The starting design was a 68-residue helical minibinder, set against a mostly helical face of a Toprim domain-containing protein from Candidatus Pacearchaeota.

Target sequence: MNEKLLKEMDNAKGYLIIVEGKKDKWALEQLGFRNIFVIHETGKSLGEKIEQIQQICSKKDKACILTDFDKKGKQMYLLLKSKLNESGVRMYNTLRNSLLKERISHIEGLYKYMEKQEEKNETRRNNS

Starting design: SEDDDVRELRELISAVLSGDDGDDDPELLRAMYLFIRRKVRRRGSRRLRRIWRRYEPRVWRKAFLRRQ

This is the structural model for those sequences.
């Protein structure tokens, strides 16, 4: 089990998690995350979404951006990180960096990764 | 630090210019262009301004001339 990743996930549960879509939100909710902002909601411009995030984060310590690692998701991540930093919002980047190291390219993949780790833990516990 | 600023600038530029991916989001690319330009204009060192001057025409074309 990757204990470092588990600790980083637990740390992130106290922060605002920013994801691209509703499927990402659902997957994170299965993993115990509760403060989730979905970028690709209907009816709002990018500027309006950033303003909402800034308002939410003024009441929170940090934000954690978990957009996908494809071209568009990386573009979104870099823009959001830069704009939120200018607004004084503190970033928790550790989890995103660890997901890259584990080759987890999207949040549904994180859910599947955690299912596999749980299966390994059950097997190990049963064999002890 | 200036080295961190250069790294960030190169990452943003590379992210806009990378690949021949046809799924570009024009609103996002324009926001990135305008953000970079403003950041360099307001707080850019000579090094950042030199880098941006070199790449700005390509970033501009990617953000504003690629229409579907």
């Amino acid at each position: 089990m990757n204990e470092k990743l588990l600790k980083e996930m637990d740390n992130a549960k106290g922060y605002l998690i920013i994801v691209e879509g509703k499927k990402d939100k659902w997957a994170l909710e299965q993993l115990g995350f509760r403060n989730i902002f979905v970028i690709h909601e209907t009816g709002k411009s990018l500027g309006e979404k950033i303003e909402q995030i800034q308002q939410i984060c003024s009441k929170k310590d940090k934000a954690c951006i978990l957009t996908d690692f494809d071209k568009k998701g990386k573009q979104m991540y870099l823009l959001l990180k830069s704009k939120l930093n200018e607004s004084g919002v503190r970033m928790y980047n550790t989890l995103r960096n660890s997901l890259l190291k584990e080759r987890i390219s999207h949040i549904e993949g994180l859910y599947k990764y955690m299912e596999k780790q749980e299966e390994k833990n059950e097997t190990r516990r049963n064999n002890s | 630090s200036e080295d961190d600023d250069v790294r960030e600038l190169r990452e943003l530029i590379s992210a806009v210019l990378s690949g021949d991916d046809g799924d570009d989001d024009p609103e996002l690319l324009r926001a990135m262009y305008l953000f970079i330009r403003r950041k360099v204009r307001r707080r850019g060192s000579r090094r950042l301004r030199r880098i941006w001057r070199r790449y700005e025409p390509r970033v501009w074309r990617k953000a504003f001339l690629r229409r579907q």

All structures and binding effects were computed from predicted complexes, and none was measured.

The binder's second helix laid Leu28, Met32 and Phe35 along the target helix spanning Gln75, Leu79 and Glu86. From its first helix, Glu11 and Leu12 rested against target Leu78, while the acidic connecting loop faced target Lys71 and Lys72. Each candidate was made by mutating the template, meaning the best binder design up to that point.

## Candidate 1: Leu28

The p.Leu28Asp variant was predicted to bind less tightly than the template. Leu28 had nestled against target Gln75, Met76 and Leu79, whereas the variant could not be placed reliably. Burying a carboxylate in this largely nonpolar patch was probably costly.

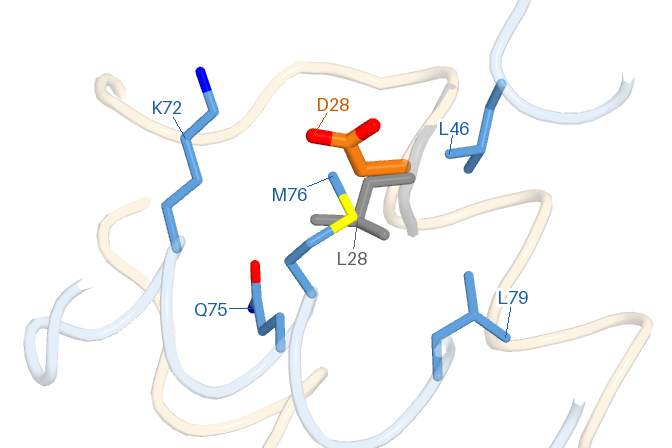
Close-up of p.Leu28Asp overlaid on the template's pose, with the old side chain gray, the new one orange, and target Leu46, Gln75, Met76 and Leu79 blue. In every panel, a dashed line is a polar contact in that particular model; the text follows the consensus of the predictions, so the two can differ.

## Candidate 2: Asp21 and Lys39

Two changes were made to the binder: p.Asp21Met and p.Lys39Arg. The predicted outcome for binding was a decline. Loop residue Asp21 had only grazed target Lys71, as second-helix Lys39 had target Glu86. No dependable pose emerged, and those marginal contacts did not explain the loss.

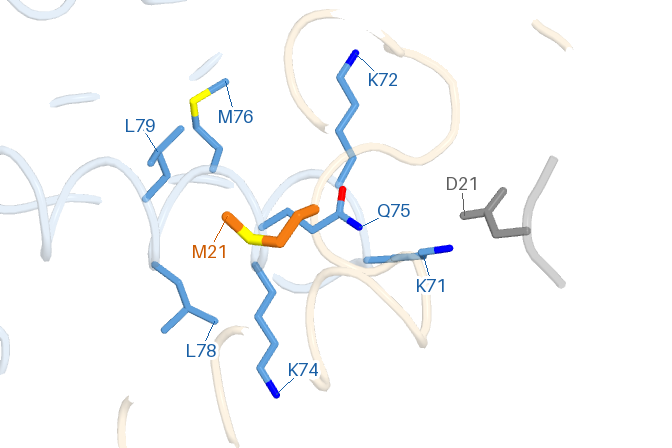
The p.Asp21Met mutation overlaid on the template's pose, with target residues including Lys71, Lys72 and Gln75.

## Candidate 3: Ala31

The p.Ala31Leu variant was built from the template. It was predicted to be the stronger binder and became the new template. On the second helix, Ala31 had scarcely reached target Leu46 and Leu79, while leucine settled against target Leu46 and Gly47. The longer side chain likely filled spare room, outweighing a lost backbone hydrogen bond between binder Ser18 and target Lys71.

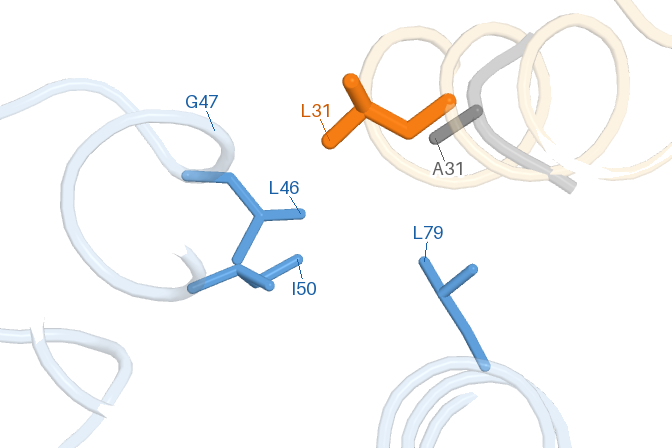
The p.Ala31Leu mutation with target Leu46, Gly47, Ile50 and Leu79.

## Candidate 4: Lys39

The p.Lys39Arg variant was predicted to bind more tightly than the template and was carried forward. In this template, Lys39 already formed a salt bridge with target Glu86. Arginine kept it and also lay against that residue, plausibly helped by its broad guanidinium group. The decline in candidate 2 may therefore have reflected p.Asp21Met or the earlier template.

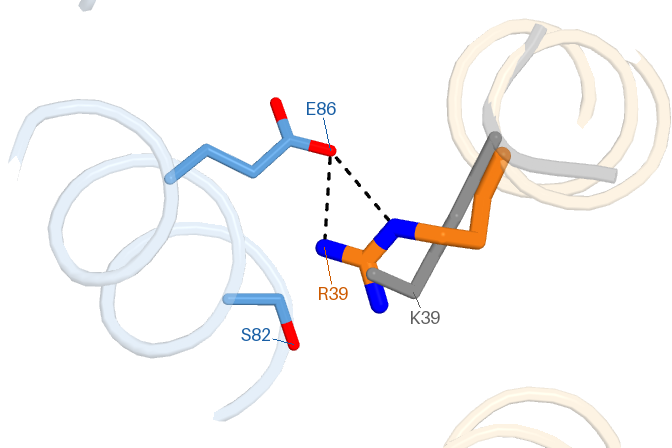
The p.Lys39Arg mutation with target Ser82 and Glu86.

## Candidate 5: Ala15 and Leu28

The binder received p.Ala15Gln and p.Leu28Thr. Predicted binding declined steeply. The backbone of first-helix Ala15 had hydrogen-bonded to target Gln75, and Leu28 had contacted target Leu46, Gln75 and Met76. The variant's placement was uncertain, and crowding by glutamine could not be separated from lost packing with threonine.

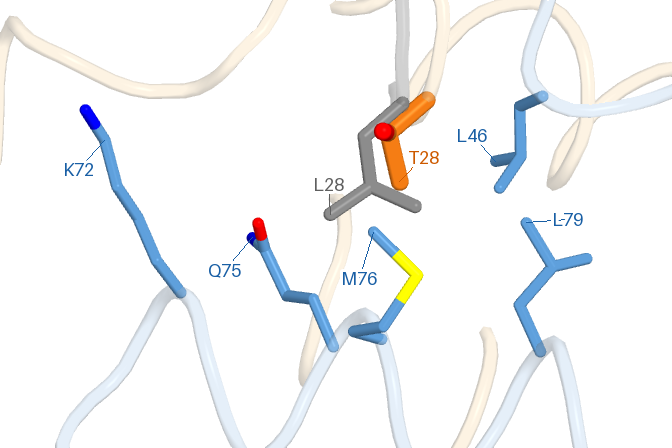
The p.Leu28Thr mutation with target Leu46, Gln75, Met76 and Leu79.

## Candidate 6: Asp21

The p.Asp21Glu variant was built from the template and modelled as the weaker binder. Aspartate had brushed target Lys71, while glutamate made no lasting target contact despite its equal charge and longer reach. So small a difference left the result largely unexplained.

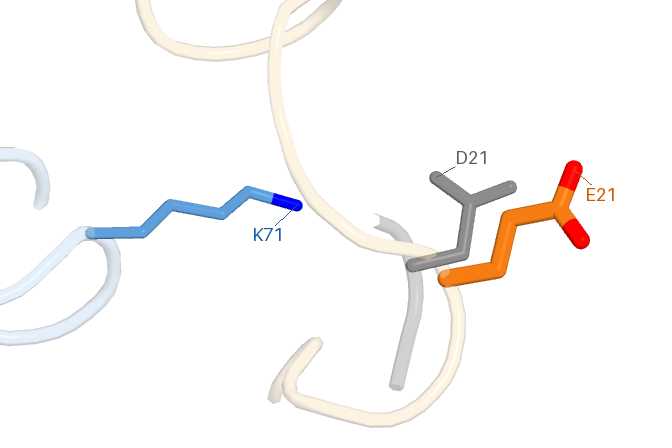
The p.Asp21Glu mutation with target Lys71.

## Candidate 7: Val16

The p.Val16His variant was predicted to bind far less tightly than the template. First-helix Val16 had hardly met target Gln75, yet with histidine there was no trustworthy pose. A larger, polar ring may have disturbed the binder's own packing.

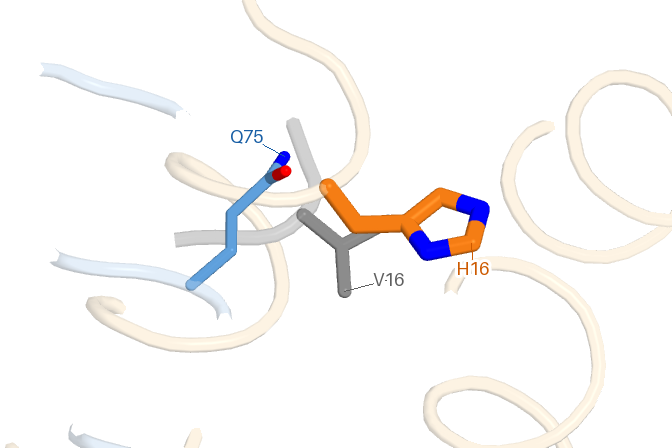
The p.Val16His mutation with target Gln75.

## Candidate 8: Leu29

One change was made: p.Leu29Phe. The computed outcome was a large decline in binding. Second-helix Leu29 had only skimmed target Gln75, and the variant found no convincing placement. Lost contact explained little, although the rigid ring might have fitted poorly between the binder's helices.

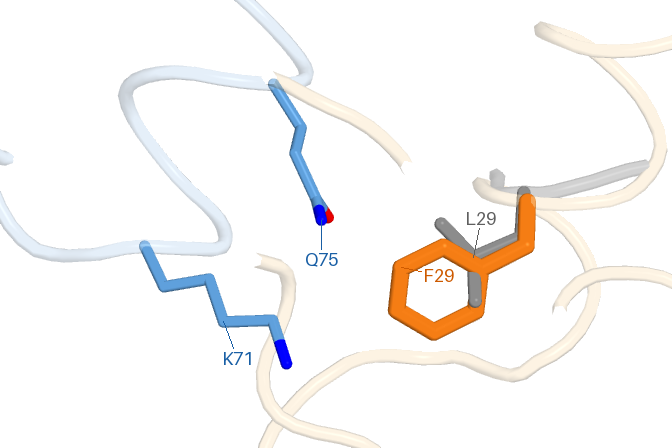
The p.Leu29Phe mutation overlaid on the template's pose, with target Lys71 and Gln75.

## Candidate 9: Leu31

The p.Leu31Met variant was made from the template. It was predicted to be neither stronger nor weaker, so leucine stayed. Methionine preserved the contacts with target Leu46 and Gly47 and extended to target Ile50. The cost of ordering a more flexible side chain may have offset that extra reach.

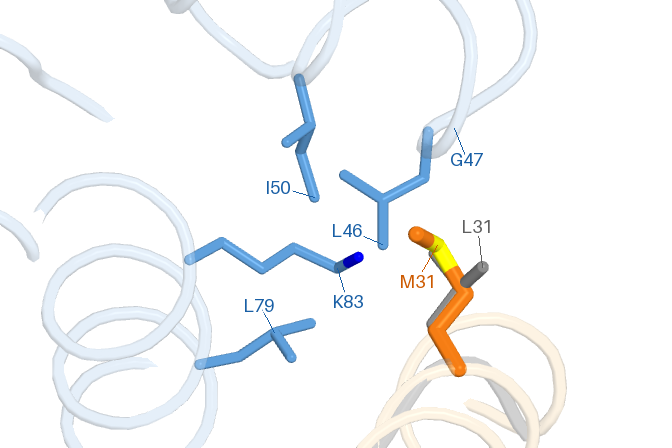
The p.Leu31Met mutation with target Leu46, Gly47, Ile50, Leu79 and Lys83.

## Candidate 10: Ser18

The p.Ser18Gly variant was expected to bind less tightly than the template. Serine had made only glancing contact with target Lys71, whereas glycine formed a backbone hydrogen bond to it. Greater loop flexibility perhaps cost more than the bond returned.

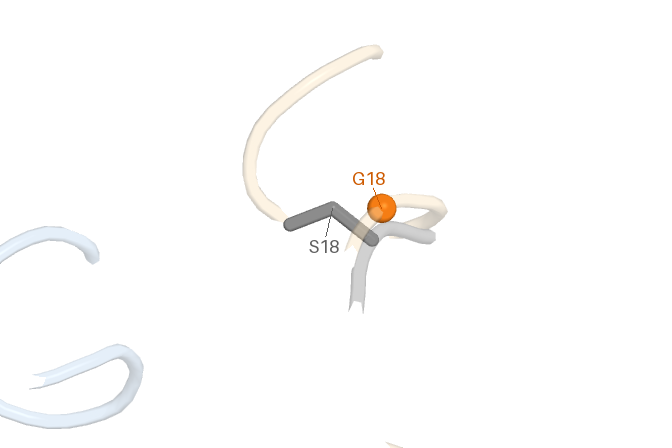
The p.Ser18Gly mutation, with no target residue near enough to be drawn.

## Candidate 11: Met32

The binder was changed by p.Met32Asn. Predicted binding fell sharply. Met32 had lain against target Gln75 and Leu79, and the variant had no reliable pose. A short polar amide was probably a poor substitute for methionine's nonpolar surface.

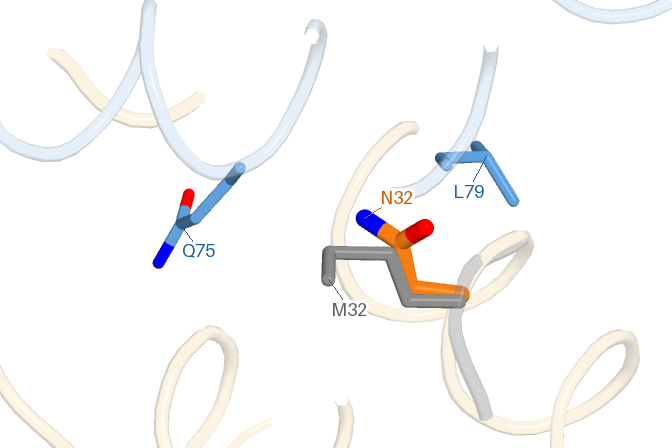
The p.Met32Asn mutation overlaid on the template's pose, with target Gln75 and Leu79.

## Candidate 12: Phe35

The p.Phe35Tyr variant was built from the template. It was predicted to be much the weaker binder. Tyrosine kept phenylalanine's contacts with target Leu79, Ser82, Lys83 and Glu86, adding a hydrogen bond to the backbone of target Ser82. However, binder Arg39 lost its packing and salt bridge with target Glu86, suggesting that accommodating the hydroxyl disrupted a more valuable interaction.

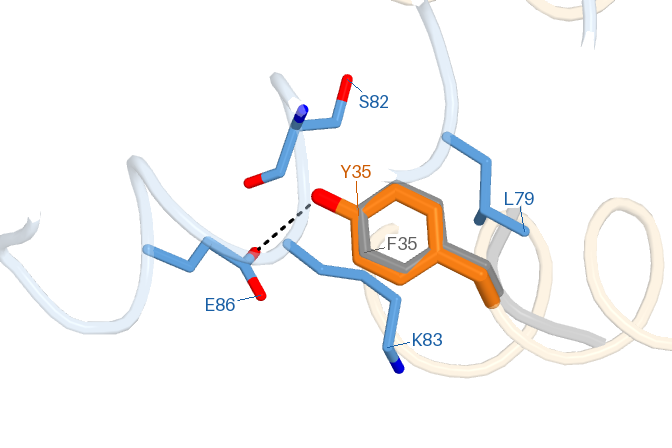
The p.Phe35Tyr mutation with target Leu79, Ser82, Lys83 and Glu86.

## Candidate 13: Asp24 and Leu31

The variant combining p.Asp24Glu and p.Leu31Ser was predicted to bind far less tightly than the template. Loop residue Asp24 had formed a salt bridge with target Lys71, and Leu31 had covered target Leu46 and Gly47. The new pose was unresolved. Losing nonpolar bulk at position 31 was a plausible cause, but neither mutation was tested alone.

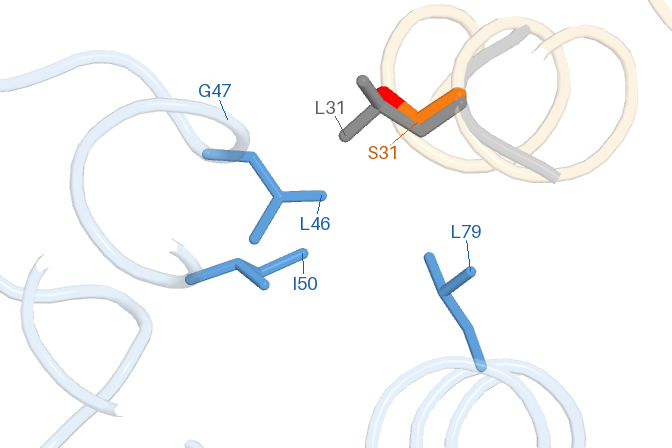
The p.Leu31Ser mutation overlaid on the template's pose, with target Leu46, Gly47, Ile50 and Leu79.

## Candidate 14: Leu12

A single change was made: p.Leu12Tyr. The outcome was a large drop in predicted binding. Leu12 had leaned on target Leu78, and the variant could not be positioned with confidence. Tyrosine was likely too bulky or too polar for this meeting of leucines.

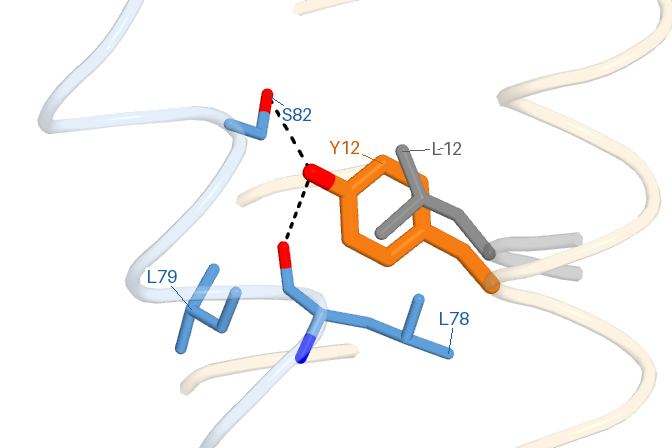
The p.Leu12Tyr mutation with target Leu78, Leu79 and Ser82.

## Candidate 15: Asp20 and Leu65

A variant with p.Asp20Pro and p.Leu65Gly was built from the template. It was modelled as a far weaker binder. Of these loop residues, Asp20 had just grazed target Lys71 and Leu65 had made no consistent target contact. The variant lacked a credible pose, and the old contacts did not reveal why.

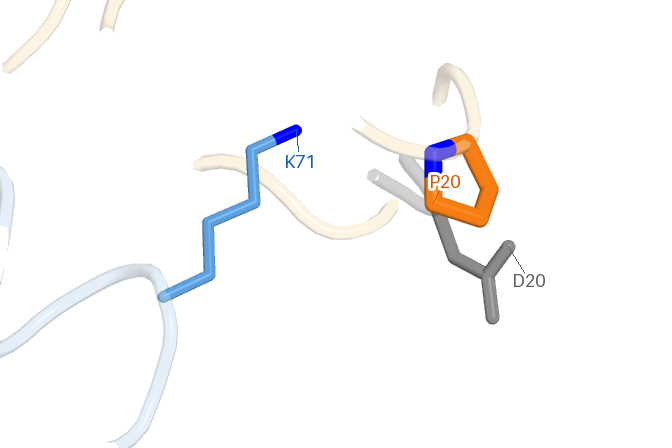
The p.Asp20Pro mutation with target Lys71.

## Candidate 16: Met32

The p.Met32Ala variant was predicted to bind much less tightly than the template. Trimming the side chain that had met target Gln75 and Leu79 left no dependable pose. Since alanine and asparagine both fared badly, the position appeared to need methionine's length, with nonpolar character alone insufficient.

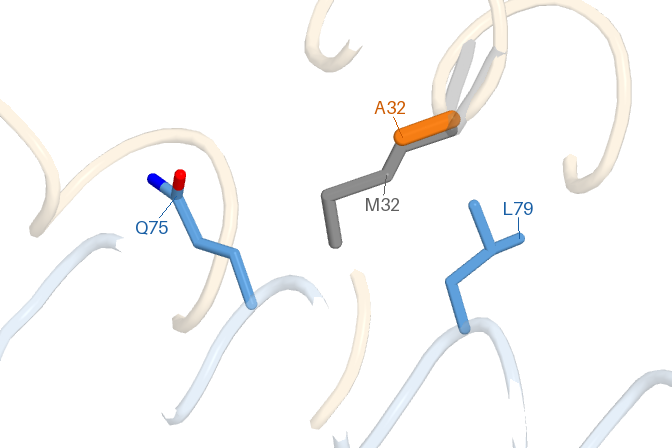
The p.Met32Ala mutation overlaid on the template's pose, with target Gln75 and Leu79.

## Candidate 17: Asp20 and Phe35

Two changes were made: p.Asp20Pro and p.Phe35His. Predicted binding improved, and both were kept. Where Asp20 had only brushed target Lys71, the proline backbone hydrogen-bonded to it. Histidine retained phenylalanine's packing against target Leu79, Ser82 and Lys83, gave up that against Glu86, and hydrogen-bonded to Ser82.

Binder Arg39 kept its salt bridge but traded packing against target Glu86 for a hydrogen bond to target Ser82, while binder Arg42 gained a salt bridge with target Glu86. The smaller ring may have made room for this network, and proline may have steadied the loop, but neither mutation could be credited alone.

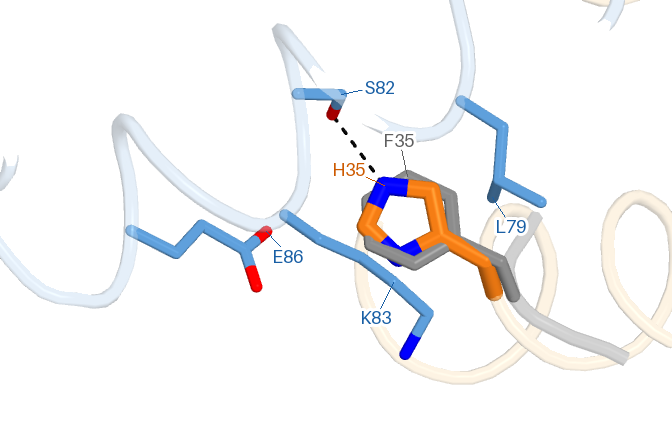
The p.Phe35His mutation with target Leu79, Ser82, Lys83 and Glu86.

## The resulting design

Candidate 17 was the best overall, combining p.Asp20Pro, p.Ala31Leu, p.Phe35His and p.Lys39Arg. It had a confidently modelled interface and was predicted to bind far better than the starting design.

Final sequence: SEDDDVRELRELISAVLSGPDGDDDPELLRLMYLHIRRRVRRRGSRRLRRIWRRYEPRVWRKAFLRRQ

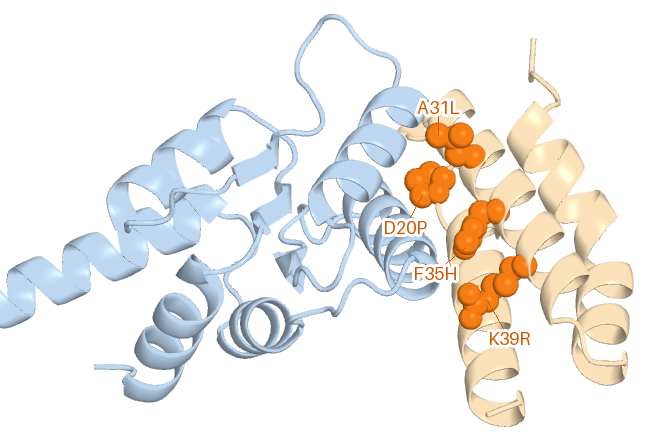
The whole final complex, with the target pale blue, the binder pale orange, and side chains that differ from the start as orange spheres.

## What the predictions favored

The predictions favored a nonpolar center, with binder Leu12 on target Leu78, binder Leu28 against target Leu46, Gln75 and Met76, and binder Met32 across target Gln75 and Leu79. At binder position 31, leucine or methionine served about equally to cover target Leu46 and Gly47.

At one end, target Lys71 and Lys72 were met by binder Asp24, Asp25 and the loop backbone. At the other, target Glu86 favored arginine over lysine at binder position 39, and also paired with binder Arg38 and Arg42. Binder position 35 suited phenylalanine or histidine, the latter tested only alongside Pro20.

The predictions argued against short or polar replacements at binder positions 28 and 32, the aromatic rings tried at 12, 16 and 29, and tyrosine at 35. In the loop, they disfavored glycine at 18 and glutamate at 21. An added hydrogen bond did not ensure better predicted binding, and a residue with little target contact was not necessarily safe to change.